# Reshaping a nanobody against a Methylocystaceae metal-binding protein

Target, a metal-binding protein from Methylocystaceae: MSKSDVRIVVCVSCRDAGDPDRRPGEAFLAALRARLAERALDLTADQVECLAVCKRPATIALAGQGKWTYVIGDLTPAAVDDVIDSALRFAESENGIVAWKDRPVCFRKGVVSRTPPL

Starting nanobody: QVQLQESGGGLVQAGGSLRLSCAVSGSISDFILVGWYRQAPGKQREFVASITRKGRTYYRDSVKGRFTISRDNAKNTVYLQMNSLKPEDTAVYYCNALGPSESSSGTLEDYWGQGTQVTVSS

Backbone model:
Amino acid sequence: MSKSDVRIVVCVSCRDAGDPDRRPGEAFLAALRARLAERALDLTADQVECLAVCKRPATIALAGQGKWTYVIGDLTPAAVDDVIDSALRFAESENGIVAWKDRPVCFRKGVVSRTPPL
Amino acid sequence: QVQLQESGGGLVQAGGSLRLSCAVSGSISDFILVGWYRQAPGKQREFVASITRKGRTYYRDSVKGRFTISRDNAKNTVYLQMNSLKPEDTAVYYCNALGPSESSSGTLEDYWGQGTQVTVSS
């Protein structure tokens, strides 16, 4: 199968606190998709109109079948490779839990929540 | 100081095979992705194949089934076995590694080799 079941879900609706006409998630999603395409990675980048974390844009969810779901905030386009690293480590983990010492920076301080698999 | 050194390029007839090697200074396990790009004259550099720390592989569609990427952690080397070569595979092949930046703690950086020429004659 060519596609991973890991999803990077990007909130595109939250506005920048300093510029309410800007939506940081749109810029982040565009940068993420370009980088994924460049490397032919099989990580899915979806969008959603809200993850309810509008005080910390850009915000994503890392999700996958049978895995804990993580919501990560405070992302900029400069963090795209860190998010890819996080998603690859998340994909390699059967239940999505990544040991603290193995987490990229965005997957440490930026984590808003985690939710057990259903 | 990260250094990548390619070898194994050359001239080959269509249908032939070549094996490229990339020696990585330090520990190859420090990189999240290691792989190969290529650039033909007048074209943009394009992705060929990559391999993760745990051995998951990715290929551009046009090389799937013909090229195989592998790694040897003990030798800090990544390999690209290229079979059933076609004239359109002619390019300079660059080793690439994505991993921790030497100049900025907590960031990632792409590292590149100098490239090795692969020429496939018809």
């Amino acid at each position: 199968m060519s596609k991973s079941d890991v999803r990077i879900v990007v909130c595109v609706s939250c506005r920048d606190a300093g510029d309410p006409d800007r939506r940081p998630g749109e810029a982040f999603l565009a940068a993420l998709r370009a980088r994924l395409a460049e490397r032919a990675l099989d990580l899915t980048a979806d969008q959603v109109e809200c993850l309810a974390v509008c005080k910390r844009p850009a915000t994503i969810a890392l999700a996958g079948q049978g895995k804990w779901t993580y919501v990560i905030g405070d992302l900029t386009p400069a963090a795209v490779d860190d998010v890819i690293d996080s998603a690859l480590r998340f994909a390699e983990s059967e239940n999505g839990i990544v040991a603290w010492k193995d987490r990229p920076v965005c997957f440490r301080k930026g984590v808003v929540s985690r939710t057990p698999p259903l | 100081q990260v250094q990548l050194q390619e070898s194994g390029g050359g001239l080959v007839q269509a249908g032939g095979s070549l094996r490229l090697s990339c020696a990585v200074s330090g520990s190859i396990s420090d990189f999240i992705l290691v792989g190969w790009y290529r650039q033909a004259p007048g074209k943009q550099r394009e992705f060929v194949a990559s391999i993760t720390r745990k051995g998951r592989t990715y290929y551009r569609d046009s090389v799937k089934g013909r090229f195989t990427i592998s790694r040897d952690n003990a030798k800090n080397t990544v390999y690209l076995q290229m079979n059933s070569l076609k004239p359109e595979d002619t390019a300079v092949y660059y080793c690439n590694a994505l991993g921790p930046s030497e100049s900025s703690s907590g960031t990632l950086e792409d590292y590149w080799g100098q490239g090795t020429q692969v020429t496939v004659s018809s």

The target's site combines a helix bearing Asp81, Asp82, Asp85, Leu88, Arg89 and Glu92 with a stretch from Arg35 to Asp42. Numbering is sequential along each chain, not an antibody scheme. Each candidate makes substitutions in the template, the best nanobody so far. All structures and binding effects are computed, not measured, and may be mistaken.

## Tyrosine 58 to methionine

In CDR2, Tyr58 rests against the target's Leu41 and Asp42, hydrogen-bonding to the latter. Which way does methionine push binding?

Prediction: Downward. Only the Leu41 contact survives, so a flexible chain may be a poor stand-in for the ring.

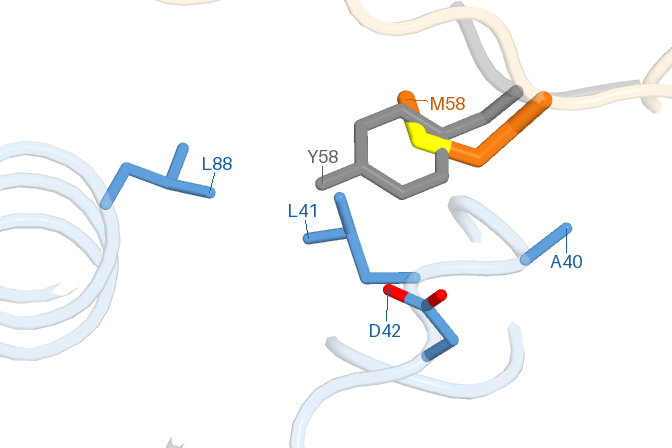
Tyrosine 58 (gray) to methionine (orange), with the target's Ala40, Leu41, Asp42 and Leu88 in blue. Throughout, dashed lines are the polar contacts of just the one model drawn; the text counts only contacts that most of the models share.

## Lysine 54 to leucine

CDR2's Lys54 lies against the target's Glu92. Is binding better with leucine, or not?

Prediction: Not. It's worse. Leucine still touches Glu92, but probably suits an acidic neighbor less than positive lysine does.

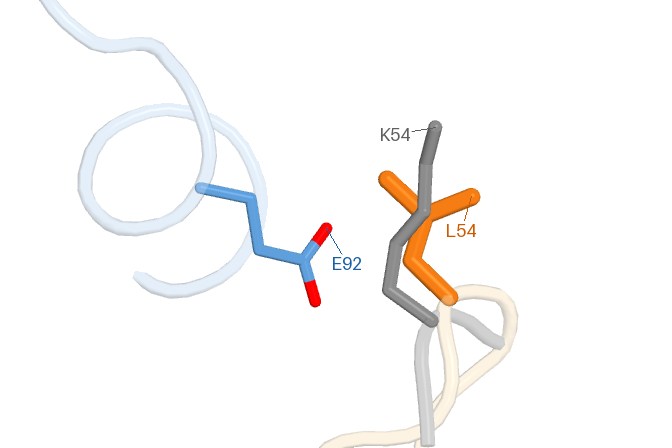
Lysine 54 to leucine, beside the target's Glu92.

## Arginine 53 to tyrosine

Arg53 in CDR2 forms a salt bridge with the target's Asp85 but also presses against its positive Arg89. Would tyrosine improve our hit?

Prediction: Yes, an improvement. The ring lies along Arg89 and Glu92, while the binder's Ile32 reaches Leu88 and Arg89 and its Arg56 pairs with Glu92. Relief from charge repulsion likely helps outweigh the lost bridge. This becomes the template.

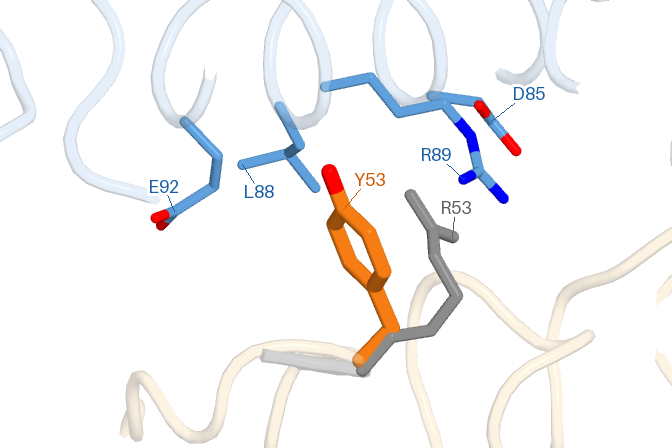
Arginine 53 to tyrosine, with the target's Asp85, Leu88, Arg89 and Glu92.

## Proline 100 to arginine

CDR3's Pro100 has no lasting contact with the target. With arginine, is binding tighter, looser or the same?

Prediction: Looser. Arginine bridges to the target's Asp82 and Asp85, but other contacts go, including a backbone hydrogen bond from the binder's Gly106 to the target's Val105. Proline's stiffness may help shape the loop.

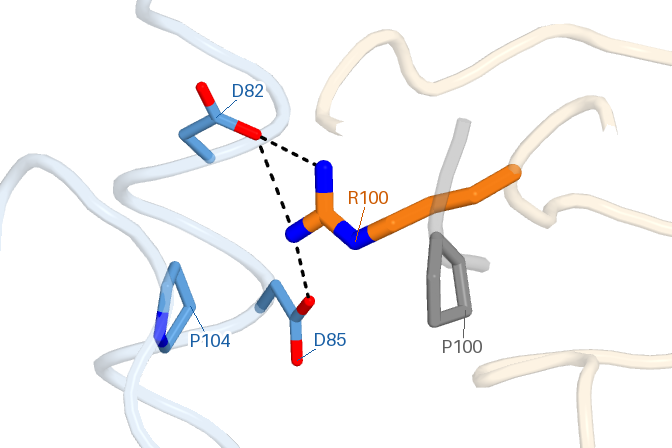
Proline 100 to arginine, near the target's Asp82, Asp85 and Pro104.

## Leucine 108 to glutamine

Leu108 in CDR3 sits against the target's Asp81, Asp82 and Asp85, its backbone hydrogen-bonded to Asp82. In which direction does glutamine move binding?

Prediction: Sharply downward. Glutamine keeps those contacts and adds a hydrogen bond to Asp85. Elsewhere, the binder's Leu33, Phe47 and Gly106 each lose a contact, but this hardly explains so large a drop.

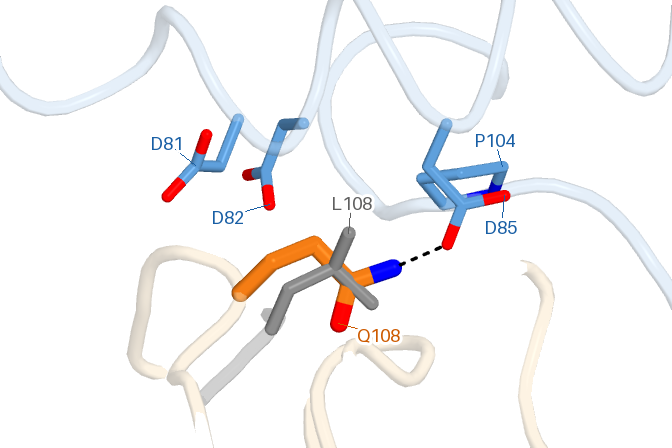
Leucine 108 to glutamine, with the target's Asp81, Asp82, Asp85 and Pro104.

## Tyrosine 59 to tryptophan, leucine 98 to valine

CDR2's Tyr59 grazes the target's Ala40, and CDR3's Leu98 meets its Asp81. Is binding better after both substitutions?

Prediction: No, far worse. No reliable binding arrangement emerges. Valine may be too short or tryptophan too bulky; the pair cannot tell us which.

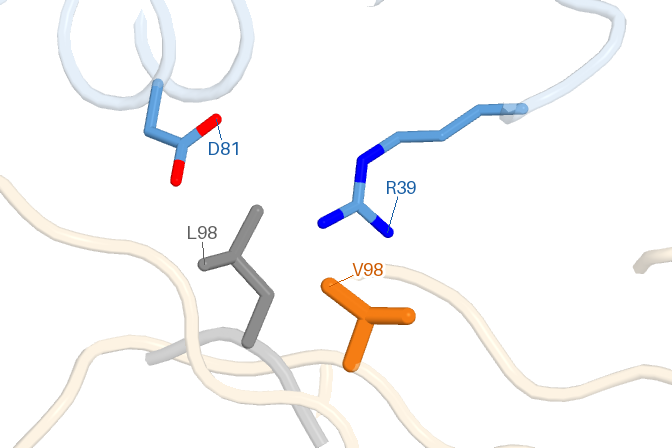
Leucine 98 to valine, with the target's Arg39 and Asp81.

## Leucine 33 to glutamate, aspartate 110 to serine

CDR1's Leu33 nestles among the target's Arg39, Leu41 and Leu88. CDR3's Asp110 bridges to its Arg35 and Arg39, close to the like-charged Asp81. Would this pair improve our hit?

Prediction: No, a major setback. The nanobody has no convincing placement. Putting charge against leucines and removing salt bridges could both contribute.

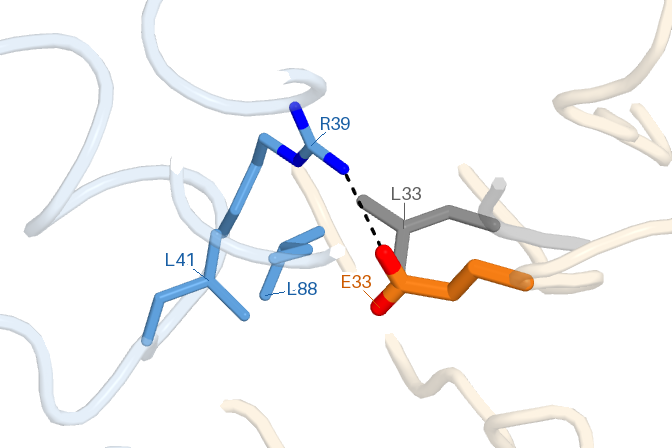
Leucine 33 to glutamate, with the target's Arg39, Leu41 and Leu88.

## Arginine 56 to serine

CDR2's Arg56 pairs with the target's Glu92 while touching its like-charged Lys3. What is the verdict on serine: tighter, looser or the same?

Prediction: About the same. Serine hydrogen-bonds to Glu92, and the binder's Tyr53 loses touch with that residue. Less repulsion may offset the lost bridge. The template stays.

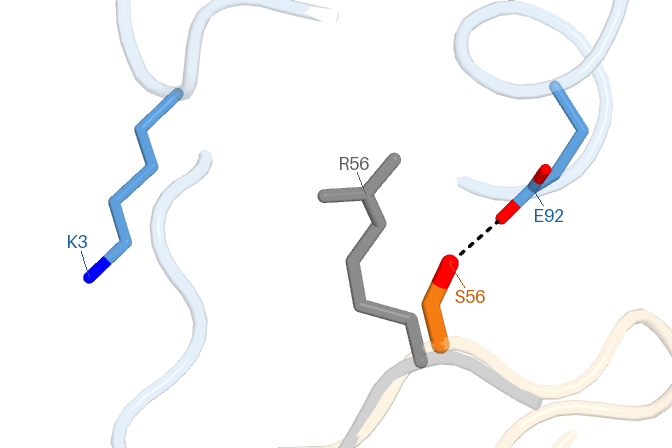
Arginine 56 to serine, with the target's Lys3 and Glu92.

## Aspartate 30 to isoleucine

Asp30 in CDR1 only brushes the target's Arg89. Where does isoleucine push binding?

Prediction: Nowhere much. Its backbone hydrogen-bonds to Arg89, while the binder's Tyr53 and Arg56 let go of Glu92, apparently an even trade. The template is unchanged.

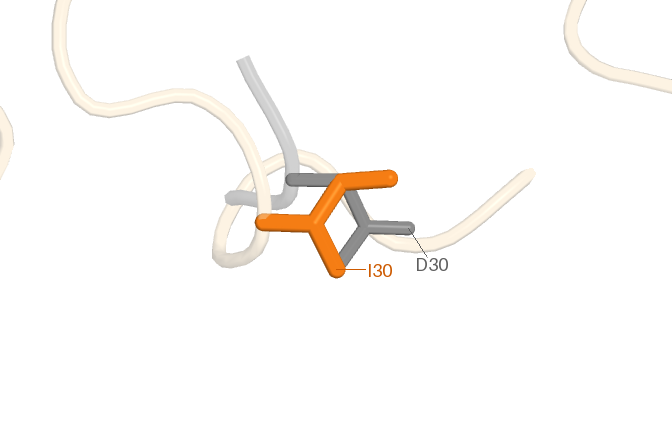
Aspartate 30 to isoleucine, with no target residue close enough to draw.

## Leucine 33 to aspartate

The binder's Leu33 contacts the target's Arg39, Leu41 and Leu88. Is binding better with aspartate, or not?

Prediction: Not. It's much worse. Even this lone substitution leaves no dependable complex. Burying a charge against the target's leucines probably costs more than Arg39 can repay, which also fits the glutamate result.

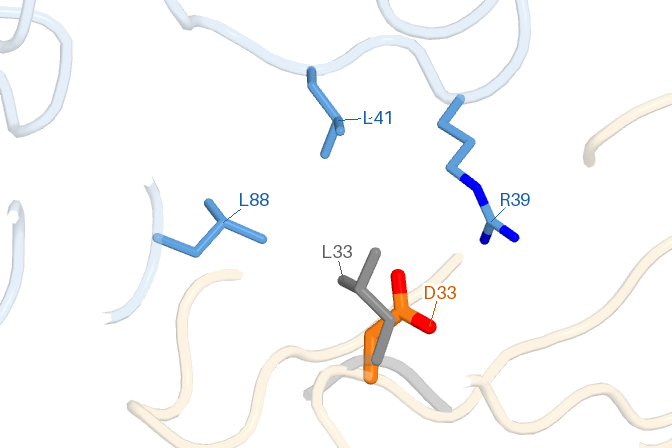
Leucine 33 to aspartate, overlaid on the template's pose, with the target's Arg39, Leu41 and Leu88.

## Tyrosine 58 to phenylalanine, leucine 108 to histidine

In this template, Tyr58 touches the target's Leu41 and hydrogen-bonds to its Lys3, while Leu108 covers its Asp81, Asp82 and Asp85. Would swapping both improve our hit?

Prediction: Yes, an improvement. Phenylalanine settles on Ala40 and Leu41. Histidine keeps the aspartate contacts, hydrogen-bonds to Asp82 and Asp85, and reaches the target's Pro104. Both rings plausibly suit their patches, though neither can be credited alone. Both join the template.

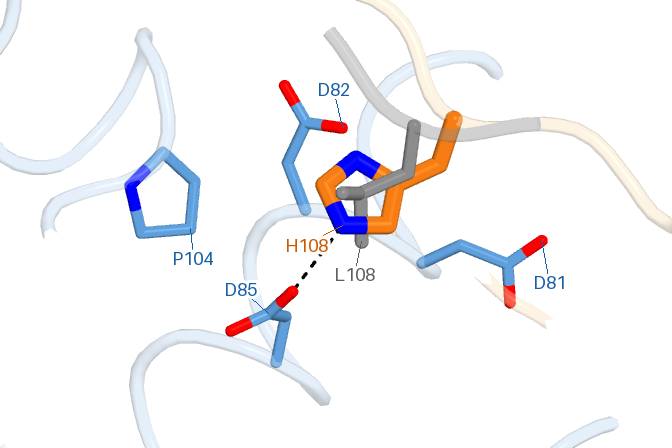
Leucine 108 to histidine, with the target's Asp81, Asp82, Asp85 and Pro104.

## Threonine 107 to tyrosine

CDR3's Thr107 skims the target's Asp82. Does tyrosine make binding tighter, looser or the same?

Prediction: Tighter. The ring covers the target's Ala78 and Ala79, likely burying nonpolar surface that threonine cannot reach, although the binder's Leu33 leaves Arg39. Tyr107 is carried forward.

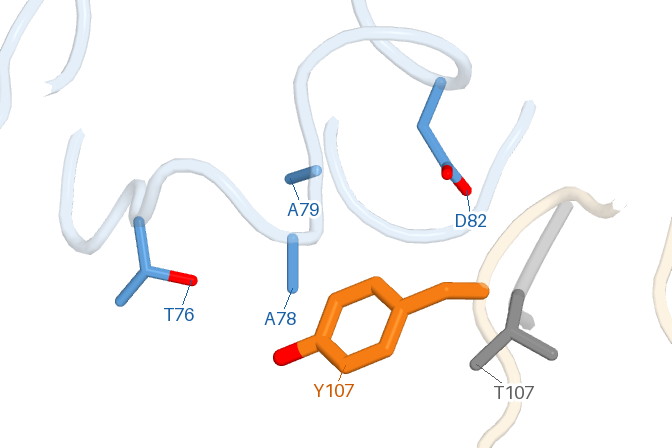
Threonine 107 to tyrosine, with the target's Thr76, Ala78, Ala79 and Asp82.

## Isoleucine 32 to glutamate, tyrosine 59 to leucine

CDR1's Ile32 leans on the target's Asp85, Leu88 and Arg89, while Tyr59 hardly meets its Ala40. Which way does this pair push binding?

Prediction: Steeply downward. No trustworthy fit is found. A negative charge beside Asp85 and Leu88 is a plausible cause, but the substitutions are not separated.

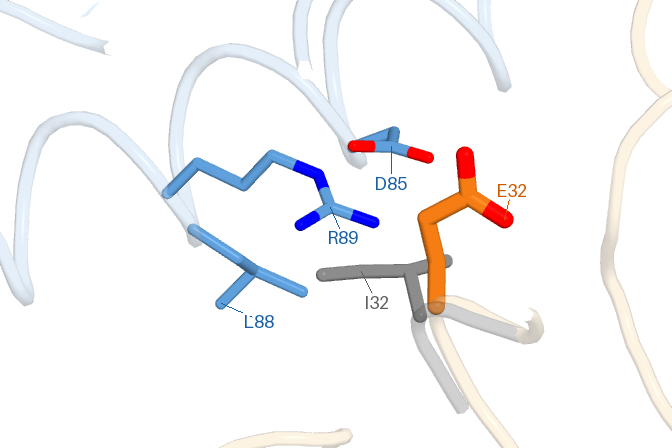
Isoleucine 32 to glutamate, overlaid on the template's pose, with the target's Asp85, Leu88 and Arg89.

## Tyrosine 59 to arginine

The binder's Tyr59 makes only glancing contact with the target's Ala40. Is binding better with arginine?

Prediction: Not better; essentially unchanged. Arginine is just as peripheral. This tolerance hints that the accompanying substitutions drive the earlier losses involving position 59. The template keeps tyrosine.

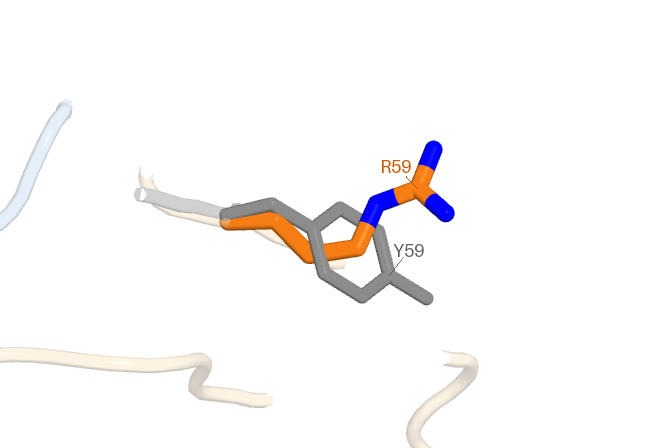
Tyrosine 59 to arginine, with no target residue near enough to show.

## Tyrosine 53 to lysine

The binder's Tyr53 lies across the target's Arg89 and Glu92. Would lysine improve our hit?

Prediction: No, a setback. Lysine gives up that packing and returns a positive charge near Arg89, probably repeating arginine's repulsion. Neighboring residues gain hydrogen bonds, but the binder's Tyr37 and Phe47 lose the target's Glu38.

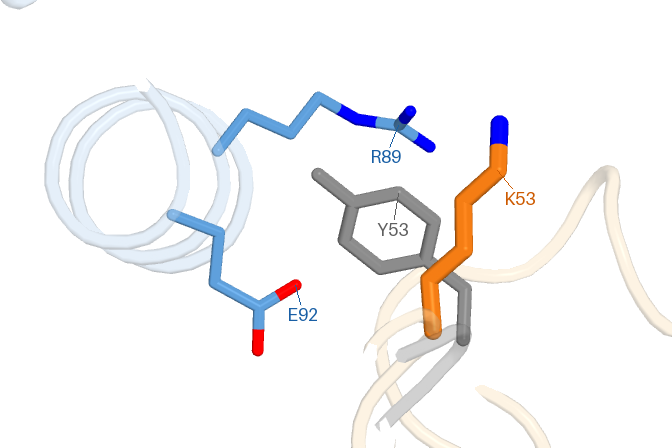
Tyrosine 53 to lysine, with the target's Arg89 and Glu92.

## Phenylalanine 58 to proline, leucine 98 to glycine

The binder's Phe58 rests on the target's Ala40 and Leu41, and its Leu98 on Arg39 and Asp81. With both replaced, is binding tighter, looser or the same?

Prediction: Far looser. No credible docking remains. Both substitutions strip away nonpolar surface and could disturb the backbone, so either may be responsible.

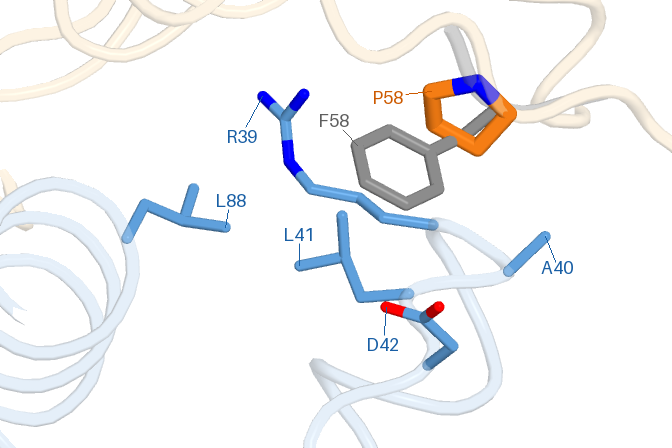
Phenylalanine 58 to proline, overlaid on the template's pose, with the target's Arg39, Ala40, Leu41, Asp42 and Leu88.

## The resulting nanobody

The best design carries Tyr53, Phe58, Tyr107 and His108. It is predicted to bind far better than the start, with a confidently modelled interface.

Final sequence: QVQLQESGGGLVQAGGSLRLSCAVSGSISDFILVGWYRQAPGKQREFVASITYKGRTFYRDSVKGRFTISRDNAKNTVYLQMNSLKPEDTAVYYCNALGPSESSSGYHEDYWGQGTQVTVSS

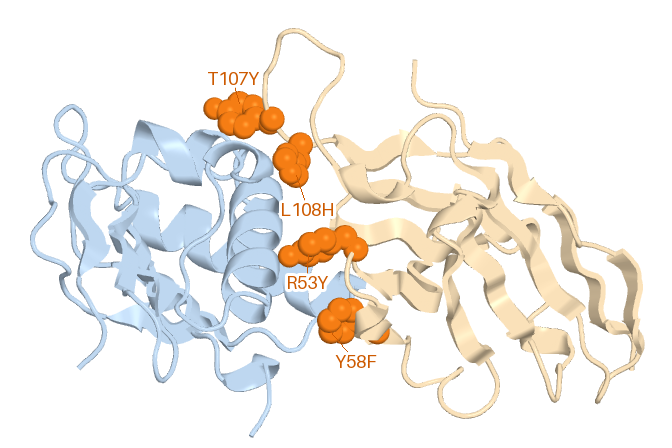
The final complex, with the target pale blue, the binder pale orange and the substituted side chains as orange spheres.

## What this target wants

The predictions favor a nonpolar center, with the binder's Ile32 and Leu33 against the target's Leu88 and Leu41. Around it they favor rings: Tyr53 over Arg89 and Glu92, Tyr107 over Ala78 and Ala79, and, tested only together, Phe58 on Ala40 and Leu41 with His108 among the aspartates.

They also favor keeping the binder's Lys54 and Pro100. Its Tyr37, Phe47, Asn96, Leu98 and Asp110 all meet the target between Arg35 and Ala40, though none is tested alone. Positions 30, 56 and 59 look more forgiving.

The predictions argue against acids at 33 and probably 32, positive charge at 53, methionine at 58, glutamine at 108 and, tentatively, smaller residues at 98. On this charged surface, an added salt bridge or hydrogen bond is no guarantee of better predicted binding.